# A minibinder for an actinomycete oxidoreductase, swap by swap

Let's begin with an arginine. It sits on a strand of our target, a pyridine nucleotide-disulfide oxidoreductase from Actinomycetes (possibly just one domain of it), and faces the first helix of a 94-residue minibinder.

Here is the target: MTISADDVRRLLASDVADPVLVLIQGHTDVVPAGRLDTDDYRGALRVISKSDLIGQTDGAQLSEQQMAEEAAKLDSEISNLGA

And here is the starting binder: SNFGSAGTLREQLLEVIAEYRDEPEVILRHLNDIAYVQREKARENIQHLIDFANMLVDVEEENPDIAGVIDEFLEEHPKLKALVEEAKARRAAQ

Predicted starting complex, target first:
């Protein structure tokens, strides 16, 4: 499993501007959108922004079960290669 | 494109290529993260690596100028390299 409930929790709790959950060099990180084109994060695999997650879950307050369910959805979606 | 709404790994890879074509190390880093995701899934179903190989053939055909970056990536991923070679051979036989 690549995306965990802890990743969802960290994303929702983040105070940075426009936080985005990314995968980079085999680990997850939560970064401001404005840093995605910097030397440290260029080309990071984007998972989901906080604003999109809130829009999908009808709010920012999720139970432990809901965070685990969102993490499982994201973990499944991140492997989607498309057509 | 927003990954959580309409974006896929293929679409993200094409965006990274379009933005960072002159910085092959960025493209390589992105490919290695895709490989990490697909290999975690492939432990249960090898079809994930086969699908990734077919995506790489498609991306190379659409972006021949970065074929060298894909070749460099594949040198570090021998199982995936073999699957890419099989996919190319299959298409050539059509």
């Amino acid at each position: 499993m690549t995306i965990s409930a802890d990743d969802v929790r960290r994303l929702l709790a983040s105070d940075v501007a426009d936080p985005v959950l990314v995968l980079i060099q085999g680990h997850t990180d939560v970064v401001p959108a404005g840093r995605l084109d910097t030397d440290d994060y260029r080309g990071a695999l984007r998972v989901i922004s906080k604003s999109d997650l809130i829009g999908q879950t009808d709010g920012a307050q999720l139970s432990e079960q809901q965070m685990a369910e969102e993490a499982a959805k994201l973990d499944s979606e991140i492997s989607n290669l498309g057509a | 494109s927003n990954f959580g709404s309409a974006g896929t790994l293929r679409e993200q890879l094409l965006e990274v290529i379009a933005e960072y074509r002159d910085e092959p190390e960025v493209i390589l880093r992105h490919l290695n993260d895709i490989a990490y995701v697909q290999r975690e899934k492939a432990r249960e179903n090898i079809q994930h690596l086969i699908d990734f190989a077919n995506m790489l053939v498609d991306v190379e055909e659409e972006n021949p100028d970065i074929a060298g970056v894909i070749d460099e990536f594949l040198e570090e991923h021998p199982k995936l390299k073999a699957l890419v070679e099989e996919a190319k051979a299959r298409r050539a036989a059509q």

That arginine is the target's R46. Nearby, the target offers R42 on a loop, and a nonpolar surface that includes L45, I78 and L81. All the structures and binding effects I'll describe are computed, not measured. Each round starts from the running best, and every swap is in the binder.

## Round 1: V26E

We start on helix 2, where V26 rests against the target's R42, and try glutamate. Binding-wise, the V26E variant is predicted to be severely impaired, so valine stays. No reliable bound arrangement emerges. An acid beside an arginine sounds attractive, but this spot may need compact, uncharged packing.

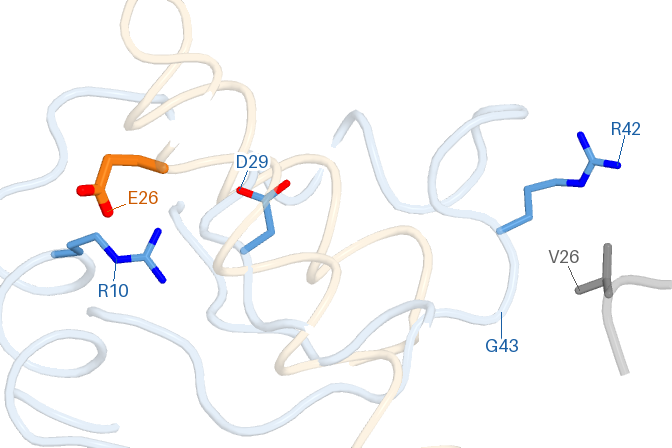
V26E overlaid on the earlier pose, with the old side chain gray, the new one orange, and target R10, D29, R42 and G43 blue. These views use one predicted model apiece and draw its polar contacts as dashes; a bond that most other predictions lack is treated as absent in the text.

## Round 2: H48F

H48, on helix 3, only grazes the target's S79 and L81. If we make H48F, the binder is expected to bind better, and this becomes the running best. Phenylalanine itself just brushes target L81. Elsewhere, binder R39, E40 and K41 gain hydrogen bonds, while K41 loses its salt bridge to target D75. Perhaps the nonpolar ring helps settle the binder's helices.

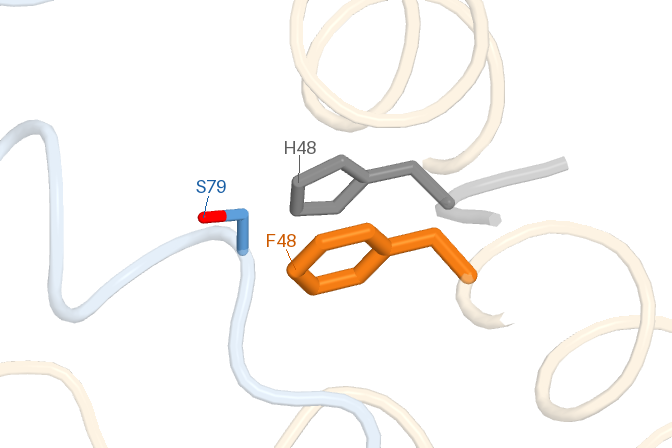
H48F beside target S79.

## Round 3: N45D

The binder's N45 lies in a loop, without lasting contact with the target. The predicted outcome of N45D for target engagement is a loss, so we keep asparagine. Aspartate finds no partner either, and binder E40 and K41 lose their hydrogen bonds. Any effect of the charge is presumably indirect.

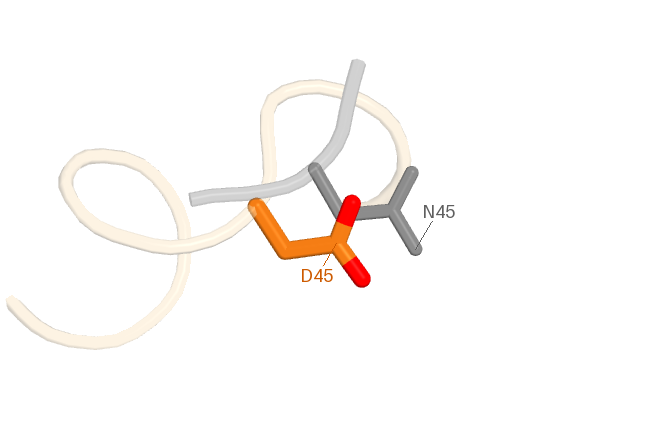
N45D, with no target residue near enough to draw.

## Round 4: G7H

G7, in the binder's opening loop, has no regular partner on the target. For the G7H variant, we'd expect binding on par with the running best's. Histidine doesn't engage the target either, which may explain the tolerance. Glycine stays.

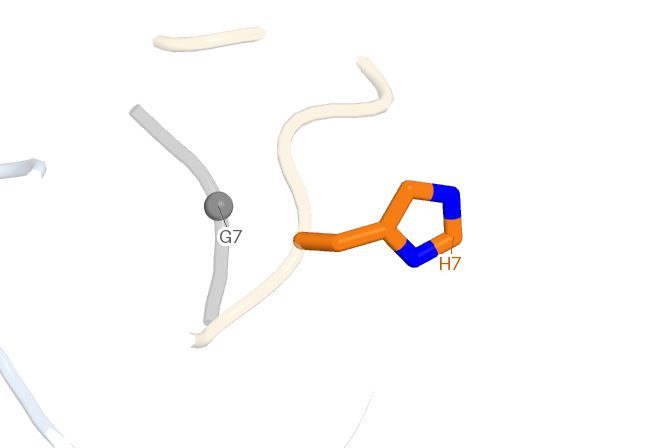
G7H, with no target residue in drawing range.

## Round 5: E15Q

On helix 1, E15 forms a salt bridge with the target's R46. E15Q leaves us with a much weaker predicted binder, and we drop it. The variant cannot be placed on the target with confidence. Since glutamine keeps roughly the same shape, the missing charge is the likely cause.

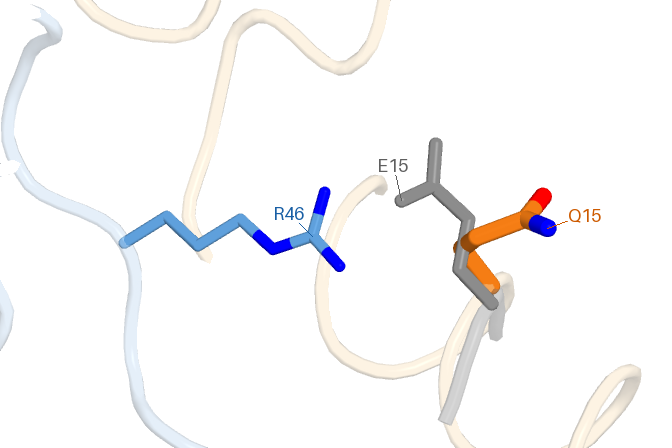
E15Q with target R46.

## Round 6: K41H

K41, on helix 2, leans on the target's S79 and hydrogen-bonds to it. In terms of modelled binding, K41H is badly impaired, so lysine remains. Histidine hydrogen-bonds to target D75 and still touches S79, but binder R39 and E40 lose their bonds to the target's N-terminus. A long, positive side chain may fit better here, even though histidine finds partners.

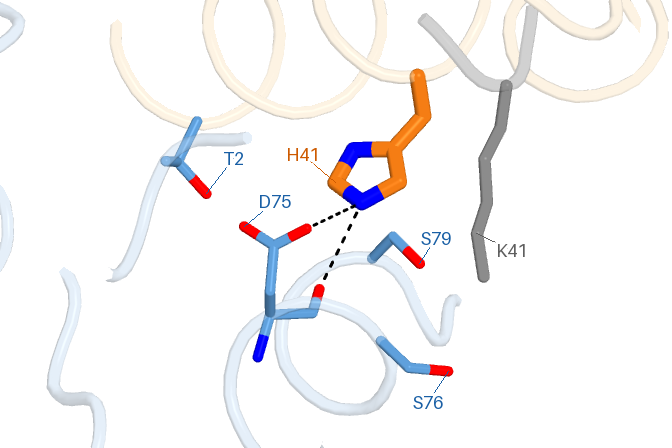
K41H among target T2, D75, S76 and S79.

## Round 7: V26P

Let's return to V26, against the target's R42. With V26P, the prediction is that the binder binds worse, and valine stays. Proline still meets R42, but surrounding contacts rearrange. It plausibly preserves the compact packing while altering the backbone of helix 2.

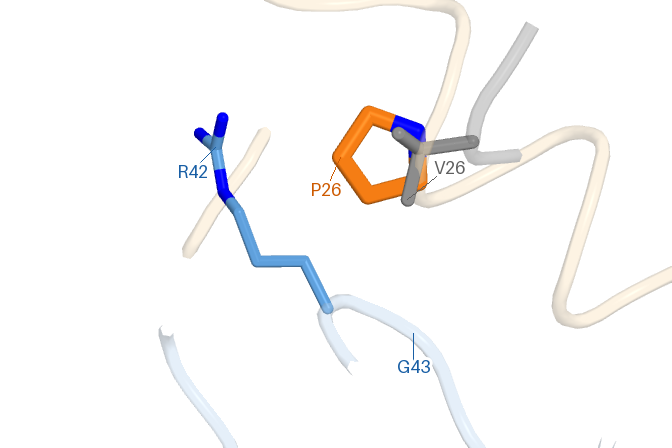
V26P with target R42 and G43.

## Round 8: E23P

In the loop before helix 2, E23 makes a salt bridge to the target's R42. The computed outcome of E23P is a large loss of engagement, so we keep glutamate. No trustworthy complex appears. Proline both removes the charge and restricts the backbone, and either could be responsible.

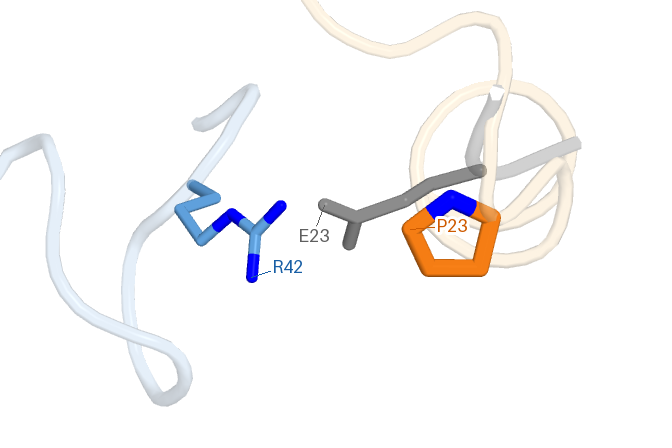
E23P with target R42.

## Round 9: I34V

I34, on helix 2, just reaches the target's L45. For I34V, we'd expect weaker binding than the running best's, and isoleucine stays. Valine still skims L45, but farther along the helix, hydrogen bonds disappear as binder K41 returns to target D75. The lost methyl group may help position this helix.

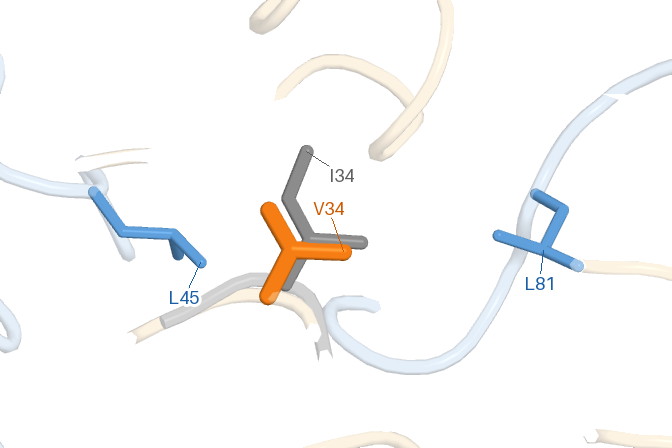
I34V near target L45 and L81.

## Round 10: G4S/R39A

Now a pair: G4, in the opening loop, lightly touches target I48 and D52, while R39, on helix 2, hydrogen-bonds to target T2. G4S/R39A leaves a weaker binder in the prediction, so neither swap is kept. Serine gains a backbone hydrogen bond with target S49, while alanine loses hold of T2. That loss could matter, but we can't separate the two swaps.

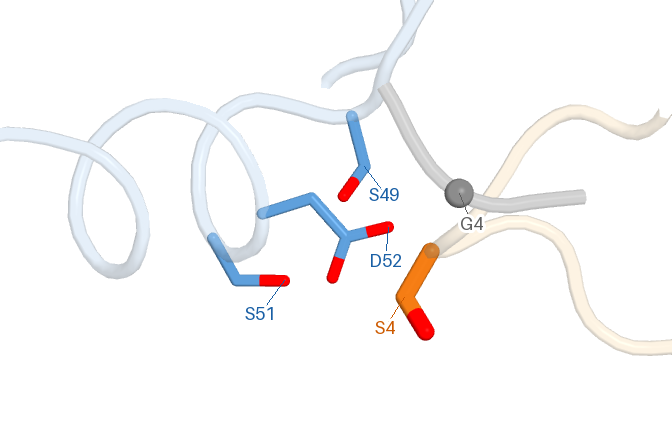
G4S with target S49, S51 and D52, the old binder overlaid on the new pose.

## Round 11: F3S

In the running best, F3 of the opening loop lies against the target's R46. Binding-wise, F3S is predicted to be essentially unchanged. Serine makes no lasting contact, suggesting that the ring's packing contributes little. The running best stands.

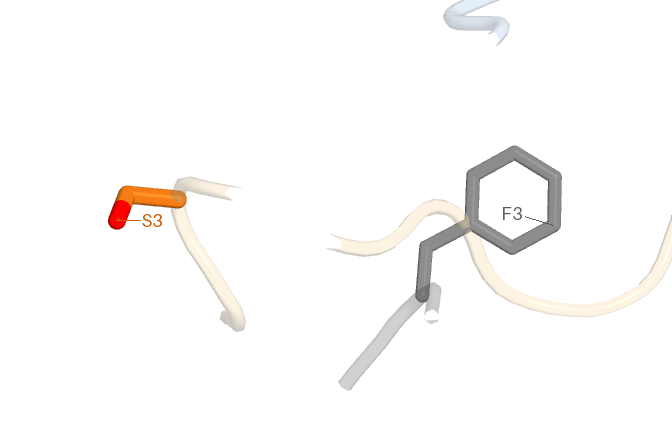
F3S, the old binder overlaid on the new pose, with no target residue close enough to show.

## Round 12: F3Q/A6Y

In that same loop, F3 touches target R46 and A6 touches target E77. If we make F3Q/A6Y, we expect the binder to bind about equally well, and we adopt neither. Glutamine disengages, while tyrosine spreads over target V20, R46, V47 and I48. The effects may cancel, or packing by this loop may count for little.

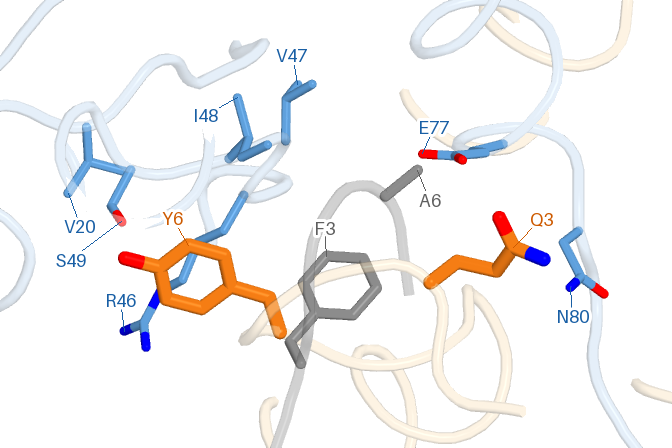
F3Q/A6Y with target residues including V20, R46, V47 and I48, the old binder overlaid on the new pose.

## Round 13: Q12N/Q38R

Q12, on helix 1, lies against target R46 and hydrogen-bonds to its backbone. Q38, on helix 2, bonds to the backbone of target S79 and touches L81. The modelled outcome of Q12N/Q38R is a large loss of engagement, so both glutamines stay.

Asparagine scarcely reaches the target, and arginine bonds to target T2 instead. Binder E15 loses its salt bridge, and binder R10 its backbone bond to target L81. Either swap might have displaced helix 1.

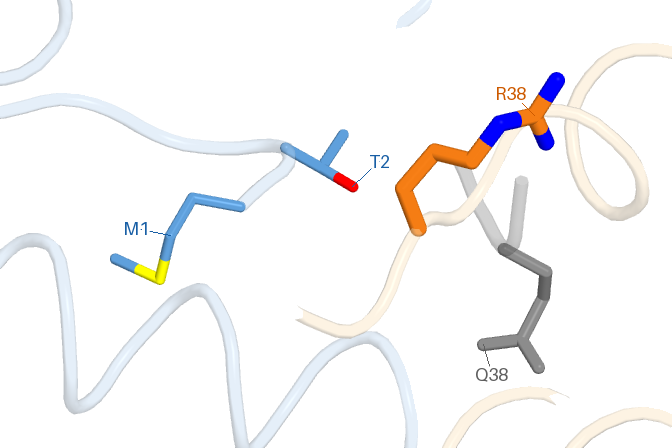
Q38R with target M1 and T2, the old binder overlaid on the new pose.

## Round 14: L9A

L9, on helix 1, nestles among target L45, I78, S79, N80 and L81, with a backbone hydrogen bond to N80. For L9A, we'd expect stronger binding than the running best's, and we carry it forward. Alanine keeps the backbone bond and the L81 contact, and binder T8 now touches N80. Leucine may have been crowding this spot, although the contacts alone don't establish that.

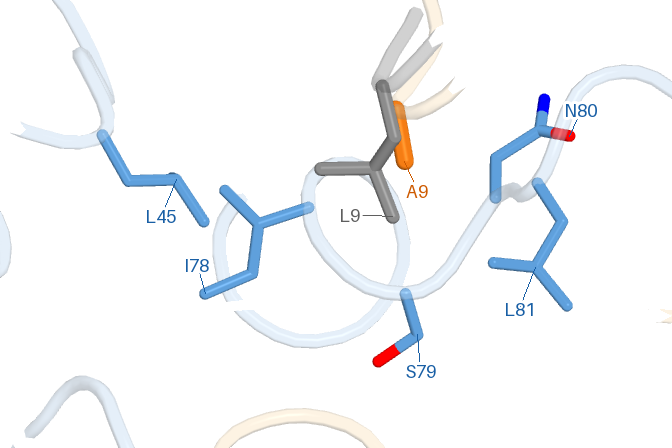
L9A with target L45, I78, S79, N80 and L81.

## Round 15: H30L/D33N

On helix 2, H30 touches target L45 and bonds to the backbone of G43. Binder D33 meets target L23 and I24 and bonds to the backbone of Q25 and G26. H30L/D33N gives us a stronger predicted binder, and both swaps join the running best.

Leucine covers target G43 and L45, with a bond between its own backbone and G43's. Asparagine bridges the backbones of target Q25 and G43, while binder A9 loses its contacts. Nonpolar packing and an amide that can donate hydrogen bonds plausibly suit this surface, but neither swap earns the credit alone.

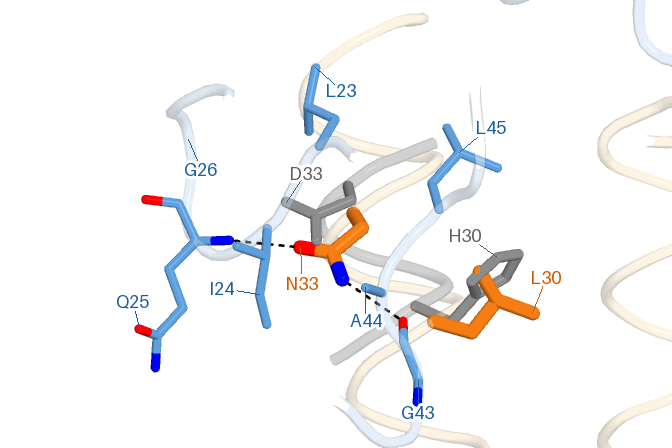
H30L/D33N with target L23 through G26 and G43 through L45.

## Round 16: S5E

S5, in the opening loop, hydrogen-bonds to target D52 and has a backbone bond with target R46. As for predicted binding, S5E is about unchanged, so serine stays. Glutamate keeps only the backbone bond, suggesting that the link to D52 is dispensable.

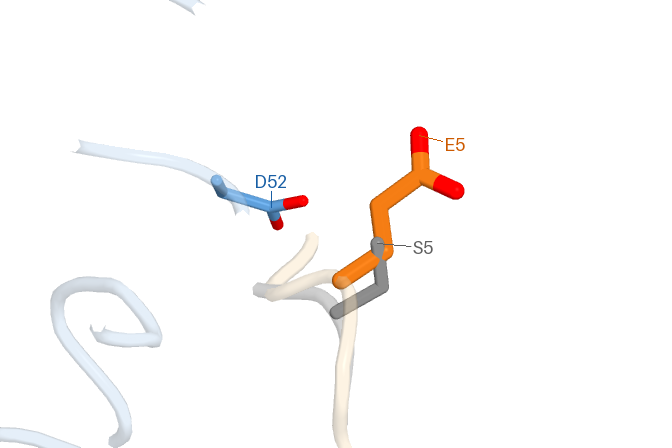
S5E with target D52.

## Round 17: F3D/V26T

By now, loop residue F3 has no persistent target contact, while V26 on helix 2 still meets target R42. Make F3D/V26T, and the binder is predicted to bind about as well, so the running best holds. Aspartate grazes target D52, and threonine keeps the R42 packing, probably because it is uncharged and shaped like valine.

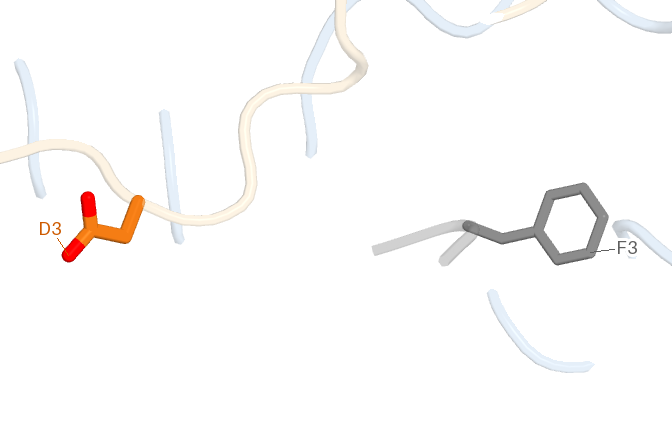
F3D, the old binder overlaid on the new pose, with no target residue near enough to draw.

## Round 18: R10L

The binder's R10, on helix 1, bonds to target L81 backbone to backbone. R10L leaves a roughly equally good binder in the prediction, and we keep arginine. Leucine makes the same bond, which probably explains why the side chain matters so little.

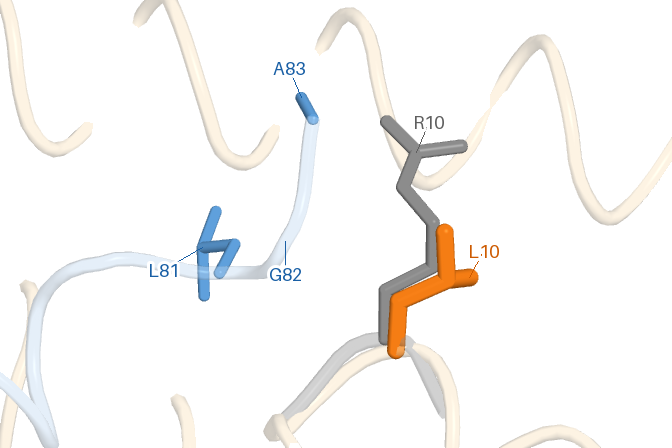
R10L with target L81, G82 and A83.

## What this target wants

The best design overall carries L9A/H30L/D33N/H48F. It is predicted to bind far better than the start, with a confidently modelled interface.

Here is its sequence: SNFGSAGTAREQLLEVIAEYRDEPEVILRLLNNIAYVQREKARENIQFLIDFANMLVDVEEENPDIAGVIDEFLEEHPKLKALVEEAKARRAAQ

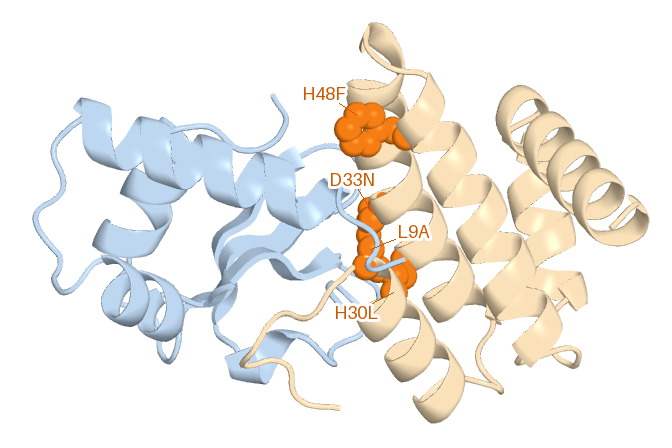
The final complex, with the target pale blue, the binder pale orange, and side chains that differ from the start as orange spheres.

So what should you take away? The predictions favor glutamates at binder positions 15 and 23, paired with the target's R46 and R42. Position 26 also faces R42, but suits a compact, uncharged, branched side chain such as valine. Glutamines at 12 and 38 and lysine at 41 are worth keeping.

In the middle of helix 2, the predictions favor leucine at 30 together with asparagine at 33, covering target L45 and bonding to exposed target backbone, with isoleucine alongside at 34. They also favor a small alanine at 9 and phenylalanine at 48. Binder V37 covers target I78, and binder F52 and M55 cover target L81, though these positions go untested. The opening loop tolerates several swaps, and position 10 accepts leucine.

The predictions argue against neutralizing 15, putting proline at 23 or 26, placing an acid at 26 or 45, shortening 34, or using histidine at 41. And be wary of judging a swap by its contacts alone: histidine at 41 gains partners while predicted binding falls, and alanine at 9 gives them up while predicted binding improves.